Interviewer: The target is a Crp/Fnr family transcriptional regulator from Eubacteriales.

Target sequence: MNREISFYQYLTPEEQDLLDRSMQQVPCRKSQVVHRHGDSCVGLIFVRKGRLAFSILSEEGREITVFRIEKGESCILSAACVLQSLEFESHITAEVNSEIAILPAPTLSQLMNSNPDVERLVYKQAVIQYSGVLRTMQQIIFLSLEKRLATFLLEESQRRQSPSFSATHEQIARYIGSSREVVTRMLNQFAGRGIVSLGRGTVTVLDPEALEDVLM

Starting minibinder: SREARDQAAADALFKPDGKHLNLGALAQFFVSAIRDEIAEAQFGLPEDDDDGDTAAERAQRVAQLVLDRLDQ

Predicted complex (target, then binder):
């Protein structure tokens, strides 16, 4: 039954026996939470049937799927105890009725120590999964800051009763909770799209409808 | 140098024997990279970062050094 695990064929008979004795079979219903932010490190999760999703919650509380774990695939993040250390809430859930197996982290460590093929496959999968988390975090933070910038620009234009107003990039950064460097980059992106024009210590809103679209 | 820093980071992911990965070190490496990327996305790169690389780019270079070593 454990032969479906990608590294199983590279294990010695003794390593196979260790894995077989240690694996814990777990049935999961659709929408069941398999692992929740704050739970203890469980180990490598292998999907025998069905599909899991690793998701994080956005700043607004919306669930964003980072990657899925399909039949025959594993989740390494649950074995490396990364989920406990993240500042954002994350979940592993069953997208459909699923059957999974869990290999405890200490057993996985033993297999990695004795078997170079296990070590290589686990590392490669870990890089892929961590890269997915990094990419998703970049998108979430950028979109959140972009919305805050758009709000500031619209409100300041309205407050001043003018599309043009004085604001340094450092001042804007303090208002939206960012840095001058990040604000400058975002304002240049808006300028390149024709949404604003930038002068010395001034910002002019050229396309308020486009800013309103950012908010949606 | 950048190369020296990257190599030191890669070396730190191995157990003292230089042959086997330290699972705890691997986890800490990626947790740190994720935290740095979040901060950099929000606040920009550190002021004394001459290379201009993101945390993700630095992590990719170190990960590649590890992969190359595992393929030896």
């Amino acid at each position: 039954m454990n032969r479906e695990i990608s590294f199983y064929q590279y294990l010695t008979p003794e390593e196979q026996d260790l894995l077989d004795r240690s694996m814990q079979q777990v049935p999961c219903r659709k929408s069941q939470v398999v692992h929740r932010h704050g739970d203890s490190c469980v180990g490598l999760i292998f999907v025998r049937k069905g599909r899991l999703a690793f998701s994080i919650l956005s700043e607004e509380g919306r669930e964003i799927t980072v990657f899925r774990i399909e039949k025959g695939e594993s989740c390494i993040l649950s074995a490396a105890c990364v989920l406990q250390s993240l500042e954002f809430e994350s979940h592993i859930t069953a997208e459909v009725n699923s059957e999974i197996a869990i290999l405890p982290a200490p057993t996985l460590s033993q297999l990695m120590n004795s078997n170079p093929d296990v070590e290589r496959l686990v590392y490669k999968q870990a890089v892929i999964q961590y890269s997915g988390v990094l990419r998703t975090m970049q998108q979430i933070i950028f979109l959140s800051l972009e919305k805050r910038l758009a709000t500031f620009l619209l409100e300041e234009s309205q407050r001043r009763q003018s599309p043009s107003f004085s604001a340094t990039h450092e001042q804007i950064a303090r208002y939206i909770g960012s840095s001058r460097e990040v604000v400058t980059r975002m304002l240049n992106q808006f300028a390149g799209r024709g949404i604003v024009s930038l002068g010395r210590g001034t910002v002019t809103v050229l396309d308020p409808e486009a800013l309103e679209d950012v908010l949606m | 140098s950048r190369e020296a820093r990257d190599q030191a980071a890669a070396d730190a992911l191995f157990k003292p024997d230089g042959k086997h990965l330290n699972l705890g070190a691997l986890a800490q490496f990626f947790v740190s990279a994720i935290r740095d990327e979040i901060a950099e996305a929000q606040f920009g790169l550190p002021e004394d970062d001459d290379d201009g690389d993101t945390a993700a780019e630095r992590a990719q270079r170190v990960a590649q050094l590890v992969l190359d070593r595992l393929d030896q």

Designer: All structures and binding outcomes here are computer predictions, not measurements.

Interviewer: The first design changes the binder's arginine 35 to proline, isoleucine 38 to valine and phenylalanine 43 to tyrosine in helix 2, and alanine 63 to serine in helix 3. On the target, these respectively graze Ser85, pack against Phe88, Met137 and Ile141, meet Ser178 and Ser179, and touch Val127. Does this improve binding?

Designer: No, predicted binding is worse, with no reliable pose. A mid-helix proline may disrupt helix 2.

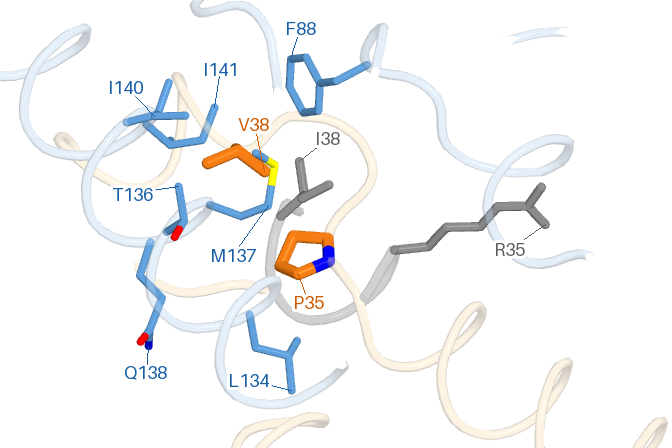
Arginine 35 to proline and isoleucine 38 to valine, overlaid on the earlier pose (old side chains gray, new orange), near target Phe88 and Met137 (blue). Here and below, any dashes link polar atoms that lie close in one sampled model; a bond that most other predictions lack is treated as absent in the text.

Interviewer: Next come alanine 27 to proline in helix 2, plus glutamate 57 to aspartate and glutamine 60 to leucine in helix 3. Only the alanine has a steady contact, target Ala80. Is this deleterious?

Designer: No, it is predicted to be highly advantageous, and becomes the baseline. The binder shifts, releasing target Asn113. Pro27 meets target Val82, Leu60 packs against Ser131, Leu134 and Arg135, and Asp57 and Thr54 hydrogen-bond to target Gln138. Nonpolar packing beside polar anchors plausibly helps, though no substitution is isolated.

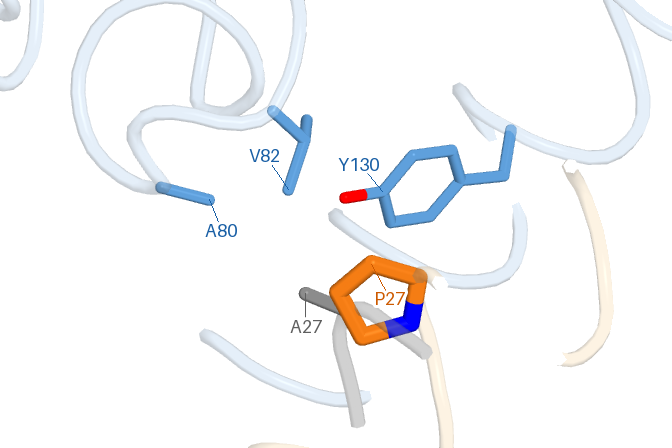
Alanine 27 to proline, near target Ala80 and Val82.

Interviewer: Take proline 27 to isoleucine, leucine 60 to lysine and, in helix 3, aspartate 71 to glutamate. The first two make the contacts just described; the aspartate salt-bridges target Lys124. Is this a gain-of-binding variant?

Designer: No, it loses much predicted binding. Ile27 still touches target Val82, but Lys60 and Glu71 disengage, and both bonds to target Gln138 vanish. Lysine's charge probably suits leucine's site poorly.

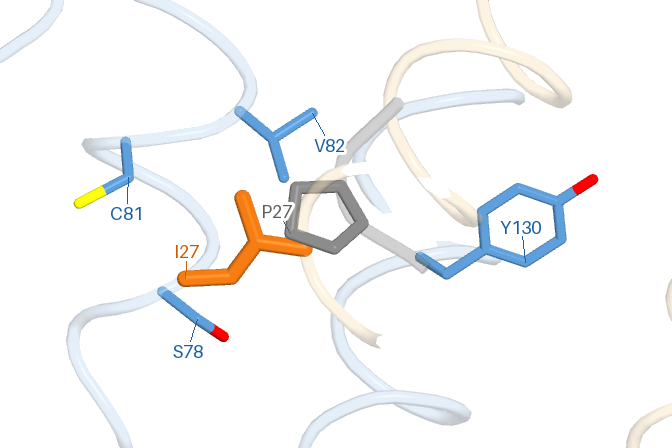
Proline 27 to isoleucine, near target Val82 and Tyr130.

Interviewer: Evaluate leucine 26 to lysine, isoleucine 38 to glycine and phenylalanine 43 to leucine, all in helix 2. Leu26 covers target Val127 and Tyr130, Ile38 covers Ile141, and Phe43 is now free.

Designer: Predicted affinity decreases sharply. The binder moves, Lys26 makes just a backbone hydrogen bond to target Tyr123, and Gly38 only brushes Met137. Losing two hydrophobic anchors likely explains it.

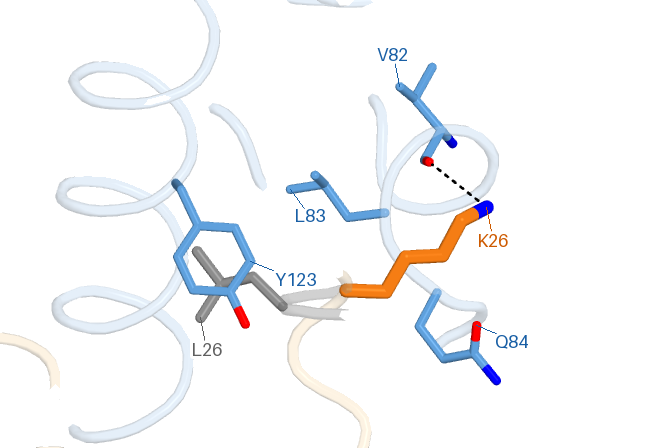
Leucine 26 to lysine, with the old binder overlaid on the new pose, near target Val82 and Tyr123.

Interviewer: What's the verdict on arginine 35 to threonine, glutamate 37 to glutamine, glutamine 42 to glycine and leucine 70 to histidine? The first three, in helix 2, skim target Glu87, Gln138 and Ile141, and Gly177; Leu70, in helix 3, rests on target Lys124.

Designer: Unfavorable: much weaker predicted binding, without a trustworthy pose. Glycine may loosen the helix, and histidine may pack less well.

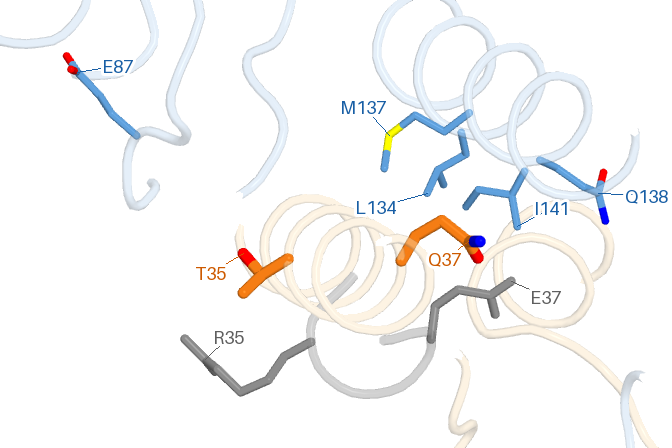
Glutamate 37 to glutamine and arginine 35 to threonine, near target Glu87 and Gln138.

Interviewer: Judge alanine 41 to serine, alanine 56 to phenylalanine and leucine 60 to glutamine. Ala41, in helix 2, grazes the target around Ile141; Ala56, in helix 3, touches Leu134 and Gln138, beside Leu60's patch. Does binding drop?

Designer: Yes, steeply, in the prediction. Phe56 adds target Met137, but Ser41 disengages, Gln60 hardly reaches, and both bonds to target Gln138 disappear. Crowding at 56 or polarity at 60 could be responsible.

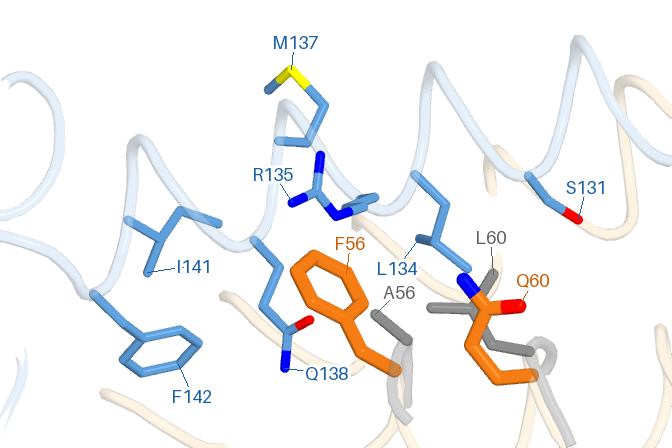
Alanine 56 to phenylalanine and leucine 60 to glutamine, near target Leu134 and Gln138.

Interviewer: Do leucine 21 to valine, phenylalanine 30 to glutamate and glutamate 37 to leucine improve binding? Loop residue Leu21 touches target Tyr123; Phe30, in helix 2, covers Val127, Tyr130 and Leu134; Glu37 skims Gln138.

Designer: No, predicted binding is far worse. Val21 keeps target Tyr123 and Leu37 packs against Gln138, but Glu30 retains only Tyr130. A charge on that hydrophobic patch is probably costly.

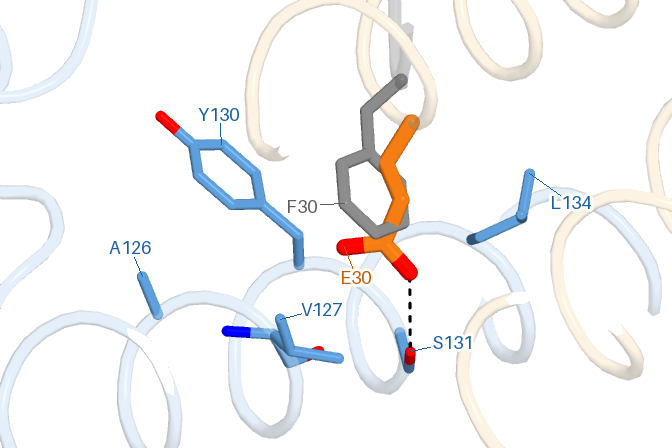
Phenylalanine 30 to glutamate, near target Val127, Tyr130 and Leu134.

Interviewer: Are leucine 23 to methionine, phenylalanine 30 to valine, valine 31 to lysine and arginine 35 to glutamate deleterious? Along helix 2, they start out touching target Tyr123, that hydrophobic patch, and, faintly, Ser85 through Glu87.

Designer: No, the prediction is neutral. Met23 adds target Ala126, Lys31 salt-bridges Glu87, Val30 keeps only Tyr130, and Glu35 is free. Gains may offset losses.

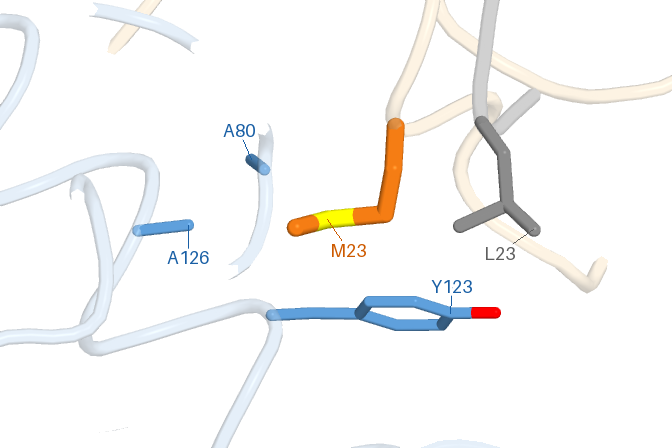
Leucine 23 to methionine, near target Tyr123 and Ala126.

Interviewer: Consider phenylalanine 30 to glutamate, arginine 35 to isoleucine, glutamine 42 to asparagine and leucine 45 to isoleucine. Phe30 covers its patch, the next two graze target Glu87 and Gly177, and loop residue Leu45 touches Glu181. Is binding gained?

Designer: No, predicted binding falls heavily, and no dependable pose emerges. Glu30 is again a suspect.

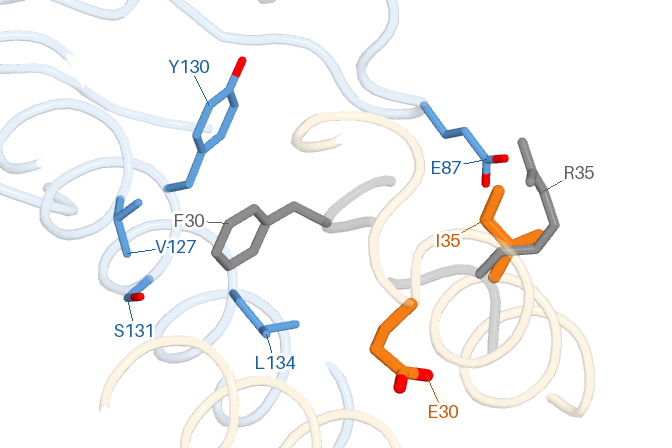
Phenylalanine 30 to glutamate and arginine 35 to isoleucine, overlaid on the earlier pose, near target Tyr130 and Glu87.

Interviewer: Evaluate phenylalanine 43 to histidine, alanine 56 to valine, leucine 67 to isoleucine and aspartate 71 to asparagine. Phe43 is free; the helix 3 trio touches target Leu134 and Gln138, Lys124, Val127 and Ile128, and Lys124, respectively.

Designer: There is no discernible effect on predicted affinity. His43 stays free, Val56 keeps its partners, Ile67 holds target Val127 and Ile128, and Asn71 hydrogen-bonds to Lys124. Similar chemistry seems sufficient, even without the salt bridge.

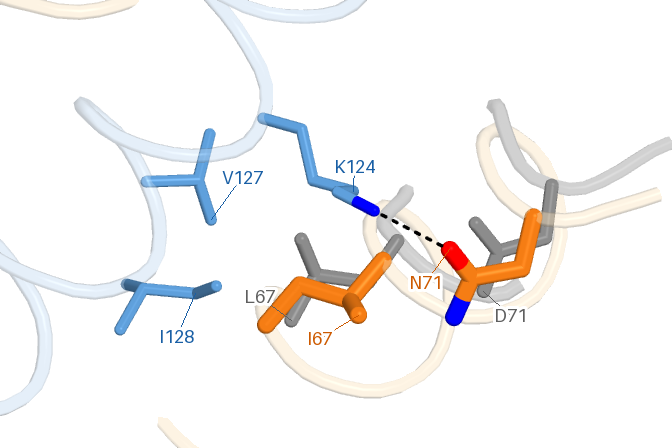
Leucine 67 to isoleucine and aspartate 71 to asparagine, near target Lys124 and Ile128.

Interviewer: What's the verdict on leucine 26 to isoleucine, phenylalanine 30 to methionine and leucine 60 to asparagine? Together they cover the target helix from Val127 to Arg135.

Designer: Unfavorable: far weaker modelled binding, with the placement uncertain. Small, polar Asn60 is a plausible cause, but three central contacts change together.

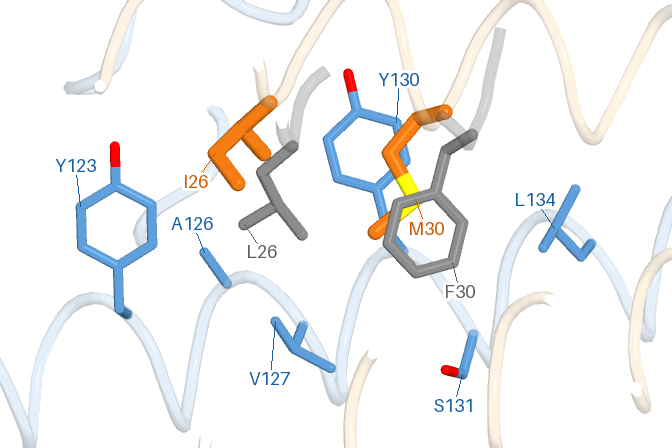
Phenylalanine 30 to methionine and leucine 26 to isoleucine, near target Val127 and Tyr130.

Interviewer: Judge leucine 23 to methionine, isoleucine 34 to tyrosine, alanine 41 to tyrosine and leucine 70 to valine. Helix 2's Ile34 packs against target Leu86, Phe88 and Met137; the others meet Tyr123, Ile141 (lightly) and Lys124. Does binding drop?

Designer: No, predicted binding holds steady. Met23 adds target Met112, Tyr34 keeps Phe88 and Met137, Tyr41 covers Ile141 and Phe142, and Val70 moves to Arg120. There appears to be room for rings, without net benefit.

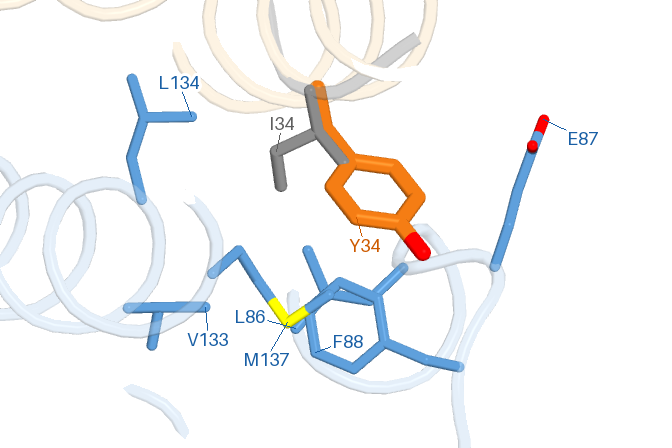
Isoleucine 34 to tyrosine, near target Phe88 and Met137.

Interviewer: Do glutamate 37 to alanine, glutamine 42 to glutamate and leucine 45 to proline improve binding? The first two skim target Gln138, Ile141 and Gly177; Leu45 rests on Glu181.

Designer: No, predicted binding is much worse. Ala37 brushes target Ile141, the others disengage, and Thr54 loses target Gln138. Proline may reshape the loop carrying Thr54.

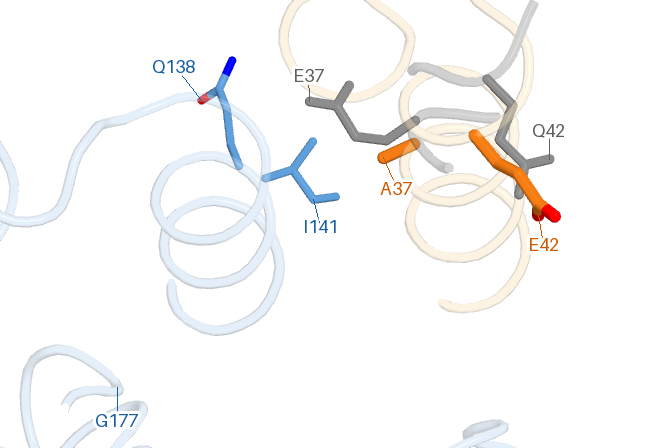
Glutamate 37 to alanine and glutamine 42 to glutamate, near target Gln138 and Gly177.

Interviewer: Are phenylalanine 30 to leucine, aspartate 57 to glutamate, leucine 60 to phenylalanine and alanine 63 to leucine deleterious? Phe30 and Leu60 share target Leu134, Asp57 bonds to Gln138, and Ala63 grazes Val127 and Ser131.

Designer: Yes, they are predicted to be deleterious. Leu30 covers target Tyr130, Val133 and Leu134, Phe60 keeps leucine's partners, and Leu63 packs more fully. Glu57 loses the hydrogen bond, perhaps because it is too long.

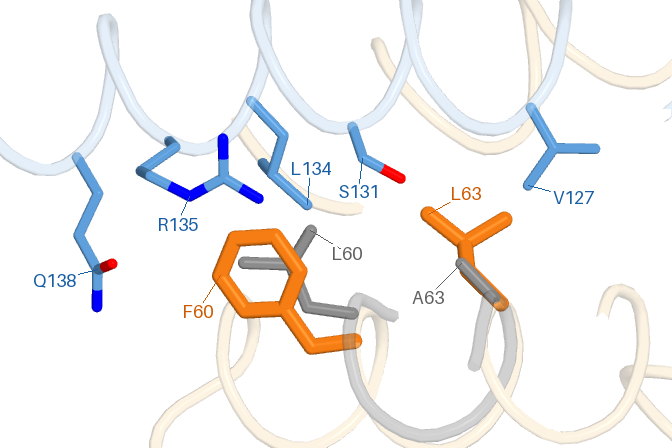
Leucine 60 to phenylalanine and alanine 63 to leucine, near target Ser131 and Leu134.

Interviewer: Take histidine 20 to lysine, phenylalanine 30 to tyrosine and alanine 63 to phenylalanine. Loop residue His20 grazes target Glu119; the others flank Val127. Is this a gain-of-binding variant?

Designer: No, predicted binding is neutral. Lys20 packs against target Glu119, Tyr30 adds Leu86 and Val133 while losing Val127, and Phe63 covers Val127, Tyr130 and Ser131. The extra contact leaves the result unexplained.

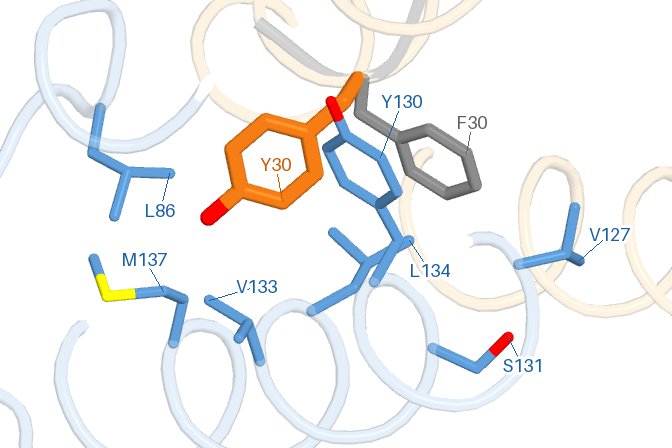
Phenylalanine 30 to tyrosine, near target Leu86, Tyr130 and Val133.

Interviewer: Evaluate phenylalanine 43 to leucine, leucine 45 to asparagine, threonine 54 to serine and alanine 63 to isoleucine. Phe43 is free, the two loop residues hold target Glu181 and Gln138, and Ala63 skims Val127.

Designer: Predicted affinity decreases greatly. Leu43 stays free, Ser54 keeps its bond and Ile63 packs against target Val127, but Asn45 releases Glu181. That lost packing may matter.

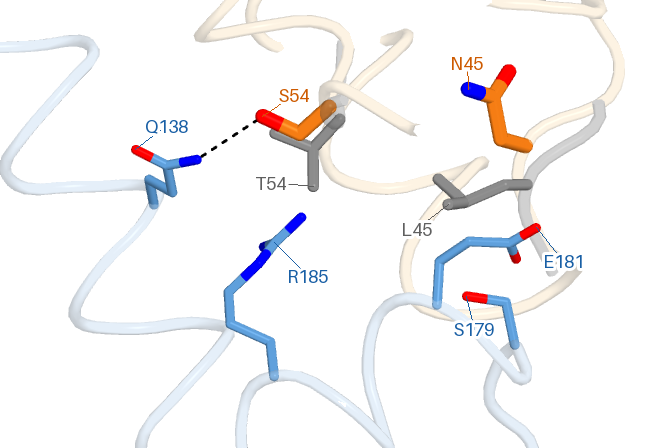
Threonine 54 to serine and leucine 45 to asparagine, near target Gln138 and Glu181.

Interviewer: What's the verdict on alanine 10 to valine, phenylalanine 30 to valine, valine 31 to lysine and alanine 63 to leucine? Helix 1's Ala10 is free, Phe30 covers its patch, Val31 grazes target Ser85 and Leu86, and Ala63 grazes Val127 and Ser131.

Designer: Favorable: stronger predicted binding, making this the baseline. Val10 stays free, Val30 contacts target Val82, Tyr130 and Leu134, Lys31 hydrogen-bonds to Ser85, and Leu63 packs against Val127 and Ser131. Leu63 may fill space the ring vacates. Those three interface substitutions appeared in earlier designs without a gain, so context seems important.

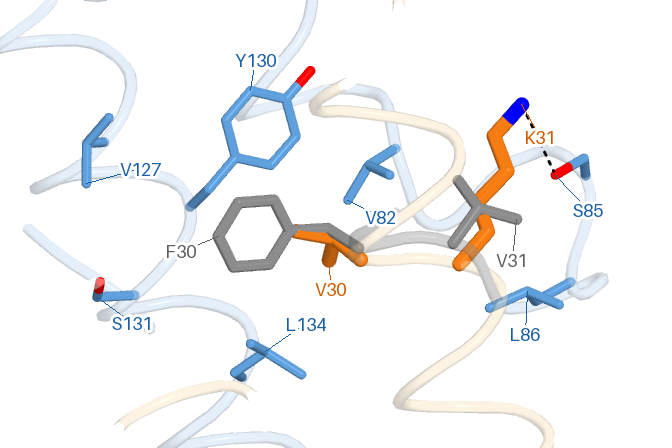
Phenylalanine 30 to valine and valine 31 to lysine, near target Tyr130 and Ser85.

Interviewer: Which design is best overall?

Designer: This last one, which also carries Pro27, Asp57 and Leu60, and is predicted to bind far better than the start.

Final sequence: SREARDQAAVDALFKPDGKHLNLGALPQFVKSAIRDEIAEAQFGLPEDDDDGDTAADRALRVLQLVLDRLDQ

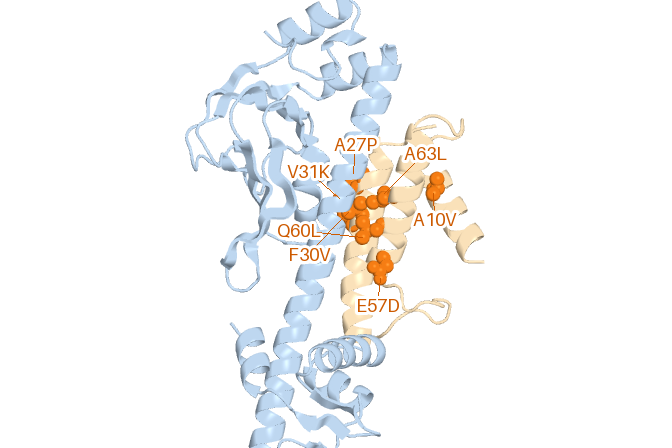
The final complex, target pale blue and binder pale orange, with side chains that differ from the start as orange spheres.

Interviewer: What does this target want from a binder?

Designer: The predictions favor hydrophobic side chains along the target helix from Tyr123 to Ile141, supplied by binder positions 21, 23, 26, 30, 34, 38, 60, 63, 67 and 70. They favor leucine at 60, and a smaller residue at 30 paired with leucine at 63. Around that core, they favor Thr54 and Asp57 bonding to target Gln138, Leu45 against Glu181, Lys31 near Ser85, and a hydrogen-bond acceptor at 71 facing Lys124.

With the caution that substitutions always come in groups, they disfavor charge at 26 or 30, polar residues at 60, proline or glycine at 35, 38 or 42, and replacing Leu45.